Changes to a minibinder against a Planosporangium carrier domain-containing protein

The target is a carrier domain-containing protein from Planosporangium, possibly just one domain of it.

Target sequence: MSVRIAQEDLAVFLDAGAGLKIPVADLTPDAQFASLGVDSLAVLGLTAEIERRYHVKLTAEVTGSTSIAAFLRSVNEQLLAAA

Starting binder: SSRVEAFMRRAREVFREAGIPAPEDPRAVFPLLYNFKMYVREAARRGEEVPEDLIELAFDALEELEEDPDATEAQRAEIRMAIRELREEVEALQ

Predicted starting complex, target first:
């Protein structure tokens, strides 16, 4: 069964994993994590929630310049490989 | 109790006294650390103090998370970055 997350899922995971409430409309493909307030603590919480939800271990190197599109692409590739 | 649990208990105390909502979810260490970092940043901007014992507990919690034998290399690197980022915010309290 194929698993894929979108911007709507990302907003839920940021809230659940980091307590960071970003409107889905702000999670545009080119938006960068630093501009959205997603720092290392937010990344840790976000990835932990994704790992828990889908029973995977993620390897993601996220920087402040990482875009929403790049993050989602990397995560979705890993979710597909784990399927 | 662990260093993570000690941080979470103390942070909730401080946030309650400050009127700041805090998650009750036992999985909530990272949201609580994030909220604490923002609390430190805001205190620095306003020239307000942050309880020194809570600062120490936050770093103790991050160190325990970094020492977790189940943590991946990527997770350890992110925790080390989180420690550096929090230290920068704490230094701004001066």
């Amino acid at each position: 069964m194929s698993v894929r997350i979108a911007q709507e899922d990302l907003a839920v995971f940021l809230d659940a994993g980091a307590g960071l409430k970003i409107p889905v409309a702000d999670l545009t493909p080119d938006a960068q994590f630093a501009s959205l307030g997603v720092d290392s603590l937010a990344v840790l919480g976000l990835t932990a929630e994704i790992e828990r939800r889908y029973h995977v271990k993620l390897t993601a190197e996220v920087t402040g310049s990482t875009s929403i599109a790049a993050f989602l692409r990397s995560v979705n590739e890993q979710l597909l490989a784990a399927a | 109790s662990s260093r993570v649990e000690a941080f979470m208990r103390r942070a909730r105390e401080v946030f309650r006294e400050a009127g700041i909502p805090a998650p009750e979810d036992p999985r909530a260490v990272f949201p609580l650390l994030y909220n604490f970092k923002m609390y430190v940043r805001e205190a620095a901007r306003r020239g307000e103090e942050v309880p020194e014992d809570l600062i120490e507990l936050a770093f103790d919690a991050l160190e325990e998370l970094e020492e977790d034998p189940d943590a991946t290399e990527a997770q350890r690197a992110e925790i080390r970055m989180a420690i550096r980022e929090l230290r920068e915010e704490v230094e701004a309290l001066q």

All structures and effects on binding here are a model's predictions, not measurements.

The first variant is Lys37Arg + Glu85Asp. Binder Lys37 forms a salt bridge with target Asp39 and rests against Leu41, while binder Glu85 hydrogen-bonds to target Ser40. Against the target, the pair makes for a much worse predicted binder. The model cannot place it reliably, so there are no contacts to explain why. Both changes conserve charge, which suggests that shape or reach matters at one or both sites.

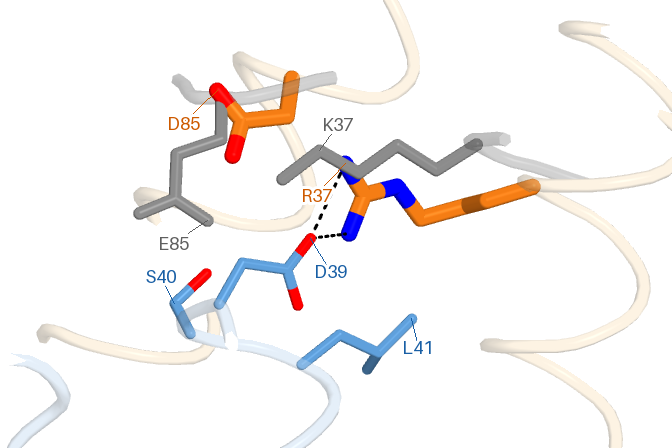
Lys37Arg + Glu85Asp near target Asp39, Ser40 and Leu41, with old side chains gray, new ones orange and target residues blue. The close-ups each come from a single predicted structure, whose polar contacts are dashed; only those that persist from model to model count as bonds in the text.

The starting design, still the parent, next takes Arg27Lys + Leu33Phe + Tyr34Trp + Glu85Gln. On the target, Arg27 touches Arg52, Leu33 touches Leu41, Tyr34 covers Leu20, Asp39, Leu41 and Ala42, and Glu85 bonds to Ser40. If these changes are applied, binding is expected to go down. Phe33 keeps Leu41, but Lys27 disengages, Trp34 loses Asp39 and Ala42, and Gln85 only grazes the target. The lost contacts may be the cause, though no single change can be blamed.

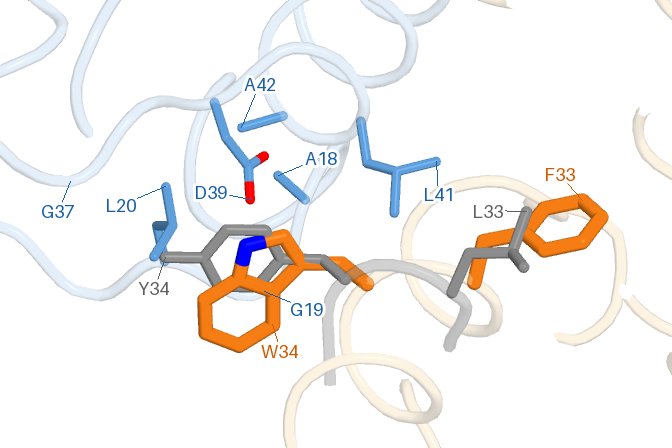
Tyr34Trp and Leu33Phe beside target Leu20, Asp39, Leu41 and Ala42.

Glu85Asp alone shortens the acid that bonds to the backbone and side chain of target Ser40, close to the like charge of Asp39. When it is introduced, the modelled complex is about as tight as before, and the parent stays. Asp85 hardly reaches Ser40, so those hydrogen bonds seem dispensable here. The first variant's loss therefore points to Lys37Arg, alone or in combination.

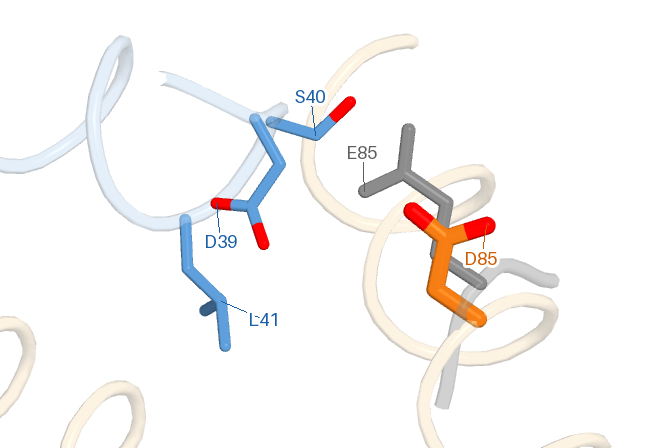
Glu85Asp next to target Asp39, Ser40 and Leu41.

Leu33Tyr + Glu78Asp changes the binder leucine against target Leu41 and the glutamate that bonds to target Ser40 and lies along Leu44. The variant is classed as strongly affinity-reducing in the prediction and is dropped. No dependable binding arrangement emerges. Tyrosine may crowd Leu41, or the shorter aspartate may bring charge against a hydrophobic surface, but the two cannot be separated.

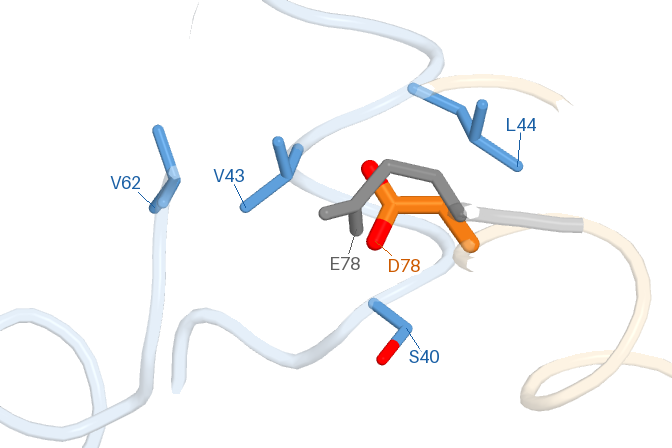
Glu78Asp with target Ser40, Val43, Leu44 and Val62.

Tyr34Arg replaces the binder ring that lies over target Leu20, Asp39, Leu41 and Ala42. When it is applied, predicted contact with the target strengthens greatly, and this variant becomes the parent. Arg34 keeps all of that packing and adds a salt bridge to Asp39 and a hydrogen bond to the Gly37 backbone. Arginine probably suits this mixed site because its carbon chain covers the hydrophobic residues while its charged tip pairs with the acid.

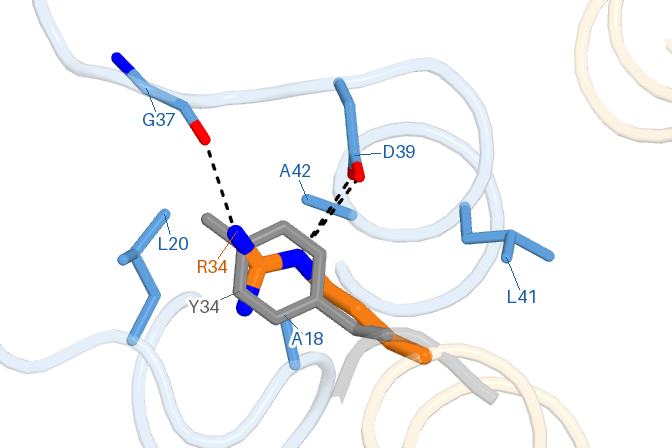
Tyr34Arg among target Leu20, Gly37, Asp39, Leu41 and Ala42.

Met81Leu + Glu85Gln alters two binder residues at target Ser40, which Met81 brushes and Glu85 hydrogen-bonds. Binding drops, per the model, and the parent is kept. Leu81 settles against Ser40, but Gln85 loses the hydrogen bonds, and binder Arg34 no longer packs against target Asp39. Since aspartate is tolerated at 85 without those bonds, the missing charge may matter more, although Leu81 could contribute.

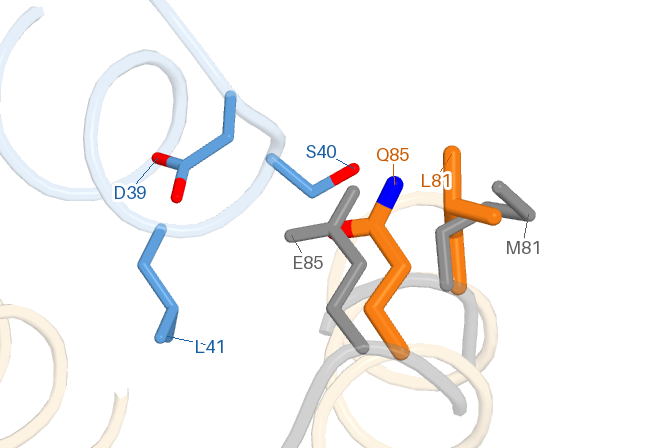
Glu85Gln + Met81Leu by target Asp39, Ser40 and Leu41.

Next comes Arg34Val + Leu62Ile + Ala71Glu + Met81Lys. Arg34 holds target Asp39 and Gly37, Leu62 and Met81 lightly touch target Leu41 and Ser40 respectively, and Ala71 has no lasting contact. Against the target, this set makes for a worse binder in the model and is discarded. Val34 reaches only Ala18 and Leu41, while Ile62 and Lys81 stay marginal. Glu71 gains a salt bridge to target Lys57, which apparently cannot offset the loss of arginine's polar bonds.

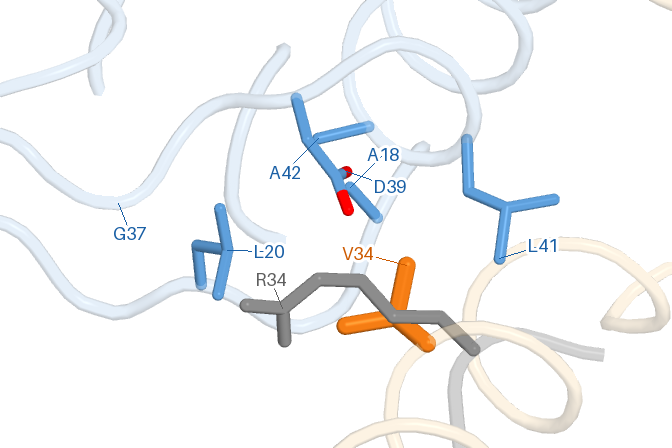
Arg34Val with target Ala18, Gly37, Asp39 and Leu41.

In Phe30Tyr + Gln75Glu, the original phenylalanine lies on target Leu44 and Gly45, and the glutamine hydrogen-bonds to target Glu51. If the pair is applied, predicted binding stays flat, leaving the parent in place. Tyr30 covers the same surface. Glu75 switches to a salt bridge with target Lys57, while binder Asp70 loses its backbone hydrogen bond to that lysine, so this may be an even trade.

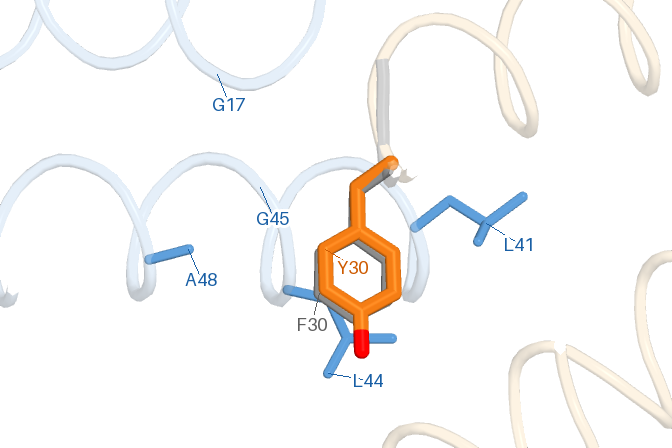
Phe30Tyr over target Leu44, Gly45 and Ala48.

Glu85Ser puts a small, neutral side chain in place of the binder acid bonded to target Ser40. When it is introduced, the computed complex is weaker, so it is not kept. Ser85 has no persistent target contact, and binder Arg34 again loses its packing against target Asp39. Together with the aspartate and glutamine variants, this suggests that an acid is useful here despite the nearby Asp39, perhaps by steadying the binder's own basic side chains.

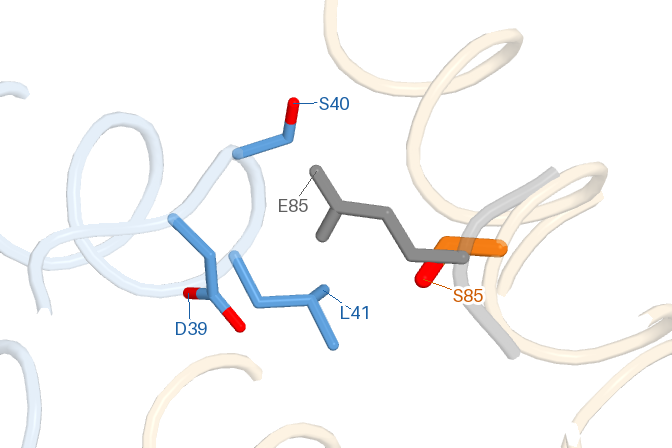
Glu85Ser near target Asp39, Ser40 and Leu41.

Ala77Arg lengthens a binder residue that makes no regular contact with the target. Its predicted class is affinity-neutral, and the parent stands. Arg77 does form a salt bridge with target Glu61. A charge pair at the rim probably gains little over what both side chains already get from water.

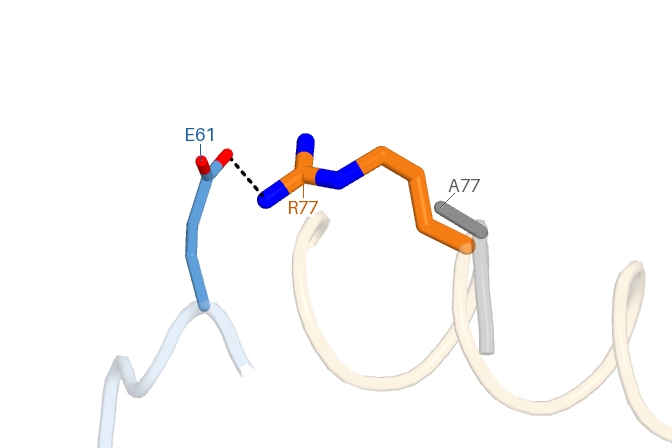
Ala77Arg and target Glu61.

Pro31Arg + Glu78Arg replaces a proline touching target Gly17 and a glutamate that bonds to target Ser40 and lies along Val43 and Leu44. When both are applied, modelled contact with the target strengthens, giving a new parent. Arg31 spreads across Gly17, Ala18 and Gly19 and hydrogen-bonds to the Asp15 backbone. Arg78 gives up Ser40 but keeps Val43 and Leu44. Wider coverage at 31 or removal of the acid at 78 could each account for the gain.

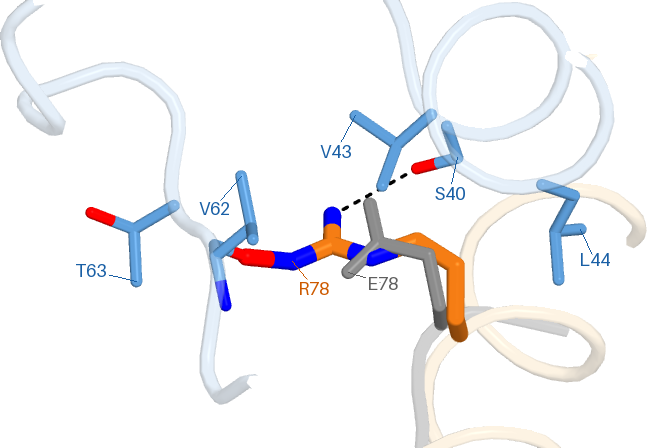
Glu78Arg beside target Ser40, Val43 and Leu44.

Phe30Tyr, now alone, adds a hydroxyl to the binder ring on target Leu44 and Gly45. Binding holds steady, per the model, and the change is not adopted. The contacts are the same, suggesting that the ring does the work.

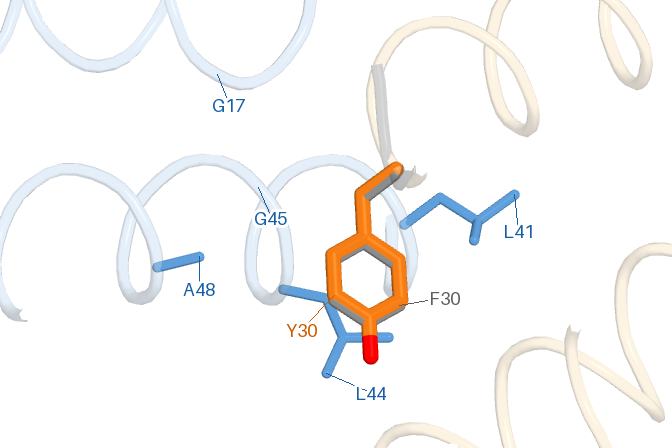
Phe30Tyr facing target Leu41, Leu44 and Gly45.

The next variant is Phe30Tyr + Thr72Arg + Arg78Leu + Ala82Ile. On the target, Phe30 covers Leu44 and Gly45, Thr72 skims Lys57, Arg78 lies on Val43 and Leu44, and Ala82 sits against Leu41. These changes make for a far worse predicted binder and are set aside. Tyr30 and Leu78 keep the old contacts, Arg72 presses on Lys57, and Ile82 extends to Ser40. Elsewhere, binder Lys37 loses its salt bridge to Asp39, Arg31 its bond to Asp15, and Ile79 its contact with Leu44. The bulkier Ile82 may wedge the surfaces apart, or Arg72 may repel the lysine.

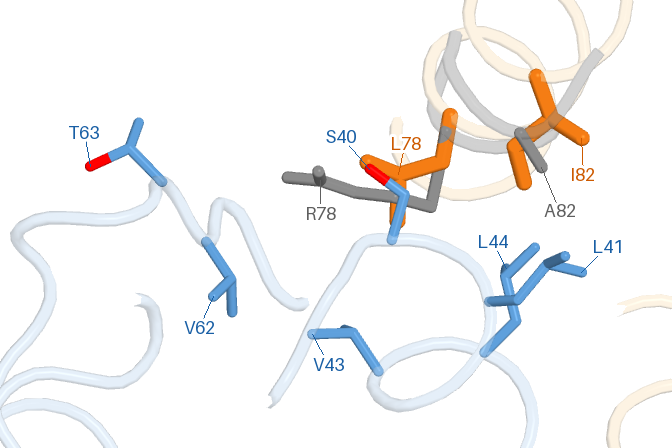
Arg78Leu and Ala82Ile against target Ser40, Leu41, Val43 and Leu44.

Arg31Thr + Arg78Leu removes the binder arginines that lie across target Gly17 to Gly19 and along Val43 and Leu44. If it is applied, binding is expected to stay about level, so the parent remains. Thr31 hydrogen-bonds to the backbone of Gly17, Ala18 and Gly19, and Leu78 contacts Ser40, Val43 and Leu44. Neither site seems to need a positive charge, and Leu78 becomes a less likely cause of the previous loss.

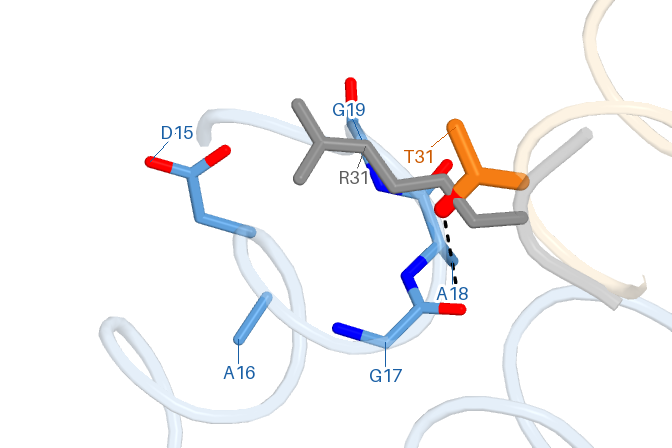
Arg31Thr along target Asp15 to Gly19.

Phe30Tyr + Asn35Gln + Ala74Ser + Arg78Gln follows. Phe30 rests on target Leu44 and Gly45, Asn35 has no stable partner, Ala74 just reaches target Ala60, and Arg78 lies on Val43 and Leu44. When the set is introduced, the predicted complex is tighter, and it becomes the parent. Ser74 meets target Thr59 and hydrogen-bonds to the Ala60 backbone, while Gln78 keeps the packing and restores a hydrogen bond to Ser40. Tyr30 and Gln35 add no contacts, and Arg31 loses its bond to target Asp15. The new hydrogen bonds are the likeliest source of the gain, though neither is tested alone.

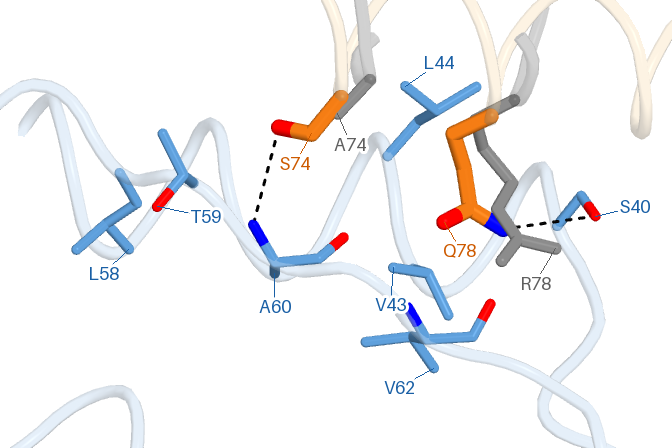
Arg78Gln and Ala74Ser with target Ser40, Val43, Leu44, Thr59 and Ala60.

Arg31His changes the binder residue covering target Gly17, Ala18 and Gly19. The model classes it as affinity-neutral, and Arg31 stays. His31 keeps that coverage and adds hydrogen bonds to the backbone of Ala16, Gly17 and Gly19. These may merely replace bonds that the exposed backbone makes with water.

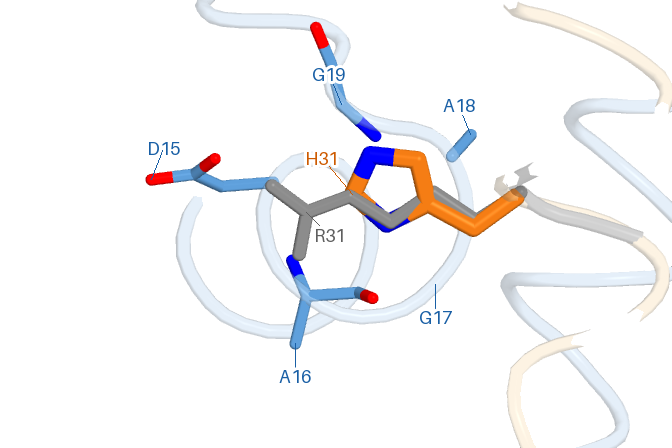
Arg31His next to target Ala16, Gly17, Ala18 and Gly19.

Tyr30Phe takes the hydroxyl off the binder ring on target Leu44 and Gly45. When it is applied, predicted contact with the target persists unchanged, and the parent keeps Tyr30. Phenylalanine covers the same residues, so the current parent's advantage probably comes from its other changes.

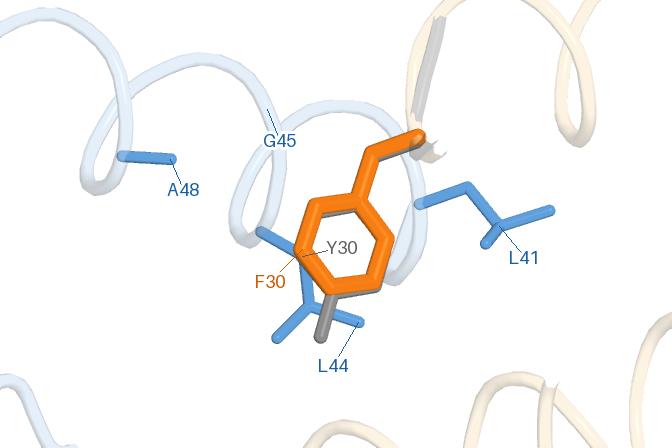
Tyr30Phe above target Leu44, Gly45 and Ala48.

Arg27Glu + Arg31Tyr replaces the binder arginine beside the like-charged target Arg52 and the one over Gly17 to Gly19. Modelled binding holds steady, as does the parent. Glu27 touches Arg52 without forming a salt bridge, and Tyr31 extends to Ala16. Binder Arg34 shifts its hydrogen bond from target Gly37 to Ala18 and loses packing against Asp39, so gains and losses may cancel.

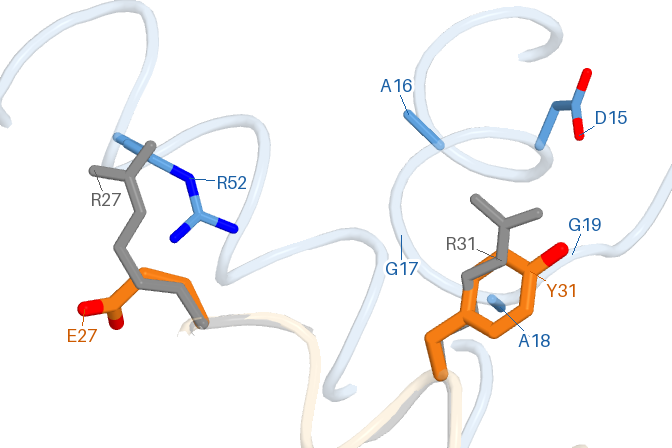
Arg31Tyr + Arg27Glu with target Ala16 to Gly19 and Arg52.

Arg27Leu removes the binder's positive charge next to target Arg52. Against the target, it makes for an essentially unchanged binder in the prediction and is not kept. Leu27 still rests on Arg52, which suggests that the like charges cost little.

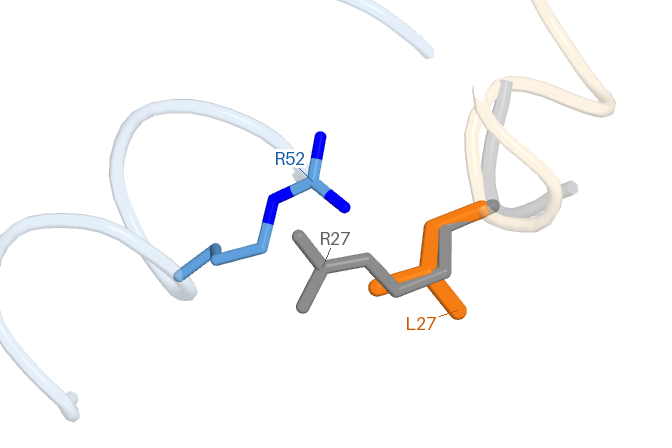
Arg27Leu beside target Arg52.

The best design carries Phe30Tyr + Pro31Arg + Tyr34Arg + Asn35Gln + Ala74Ser + Glu78Gln. It is predicted to bind far better than the start, with a confidently modelled interface.

Final binder: SSRVEAFMRRAREVFREAGIPAPEDPRAVYRLLRQFKMYVREAARRGEEVPEDLIELAFDALEELEEDPDATESQRAQIRMAIRELREEVEALQ

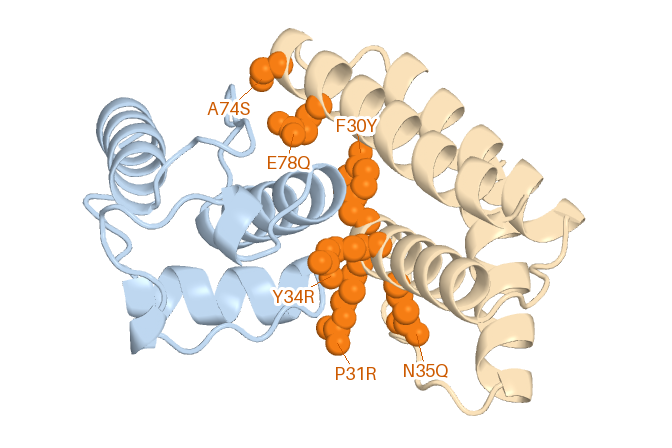
The whole final complex, with the target pale blue, the binder pale orange and side chains that differ from the start as orange spheres.

The predictions favor a binder that covers target Leu41 and Leu44 while making polar contacts to Asp39 and Ser40. The clearest preference is arginine at binder position 34, long enough to pack over target Leu20, Leu41 and Ala42 and also bond to Asp39 and Gly37. The favored design surrounds it with Lys37 paired to Asp39, Leu33 and a small Ala82 against Leu41, Ile79 and either phenylalanine or tyrosine at 30 against Leu44, and an acid at 85. Gln78 and Ser74, favored as part of a set, supply hydrogen bonds to target Ser40 and Ala60. Binder positions 27 and 31 accept varied side chains, and extra salt bridges at the rim bring no evident benefit.

The predictions argue against serine at binder position 85. Glutamine there, valine or tryptophan at 34, arginine at 37 or 72, aromatic rings at 33, aspartate at 78 and isoleucine at 82 also call for caution, though each appears only in combinations with weaker predicted binding.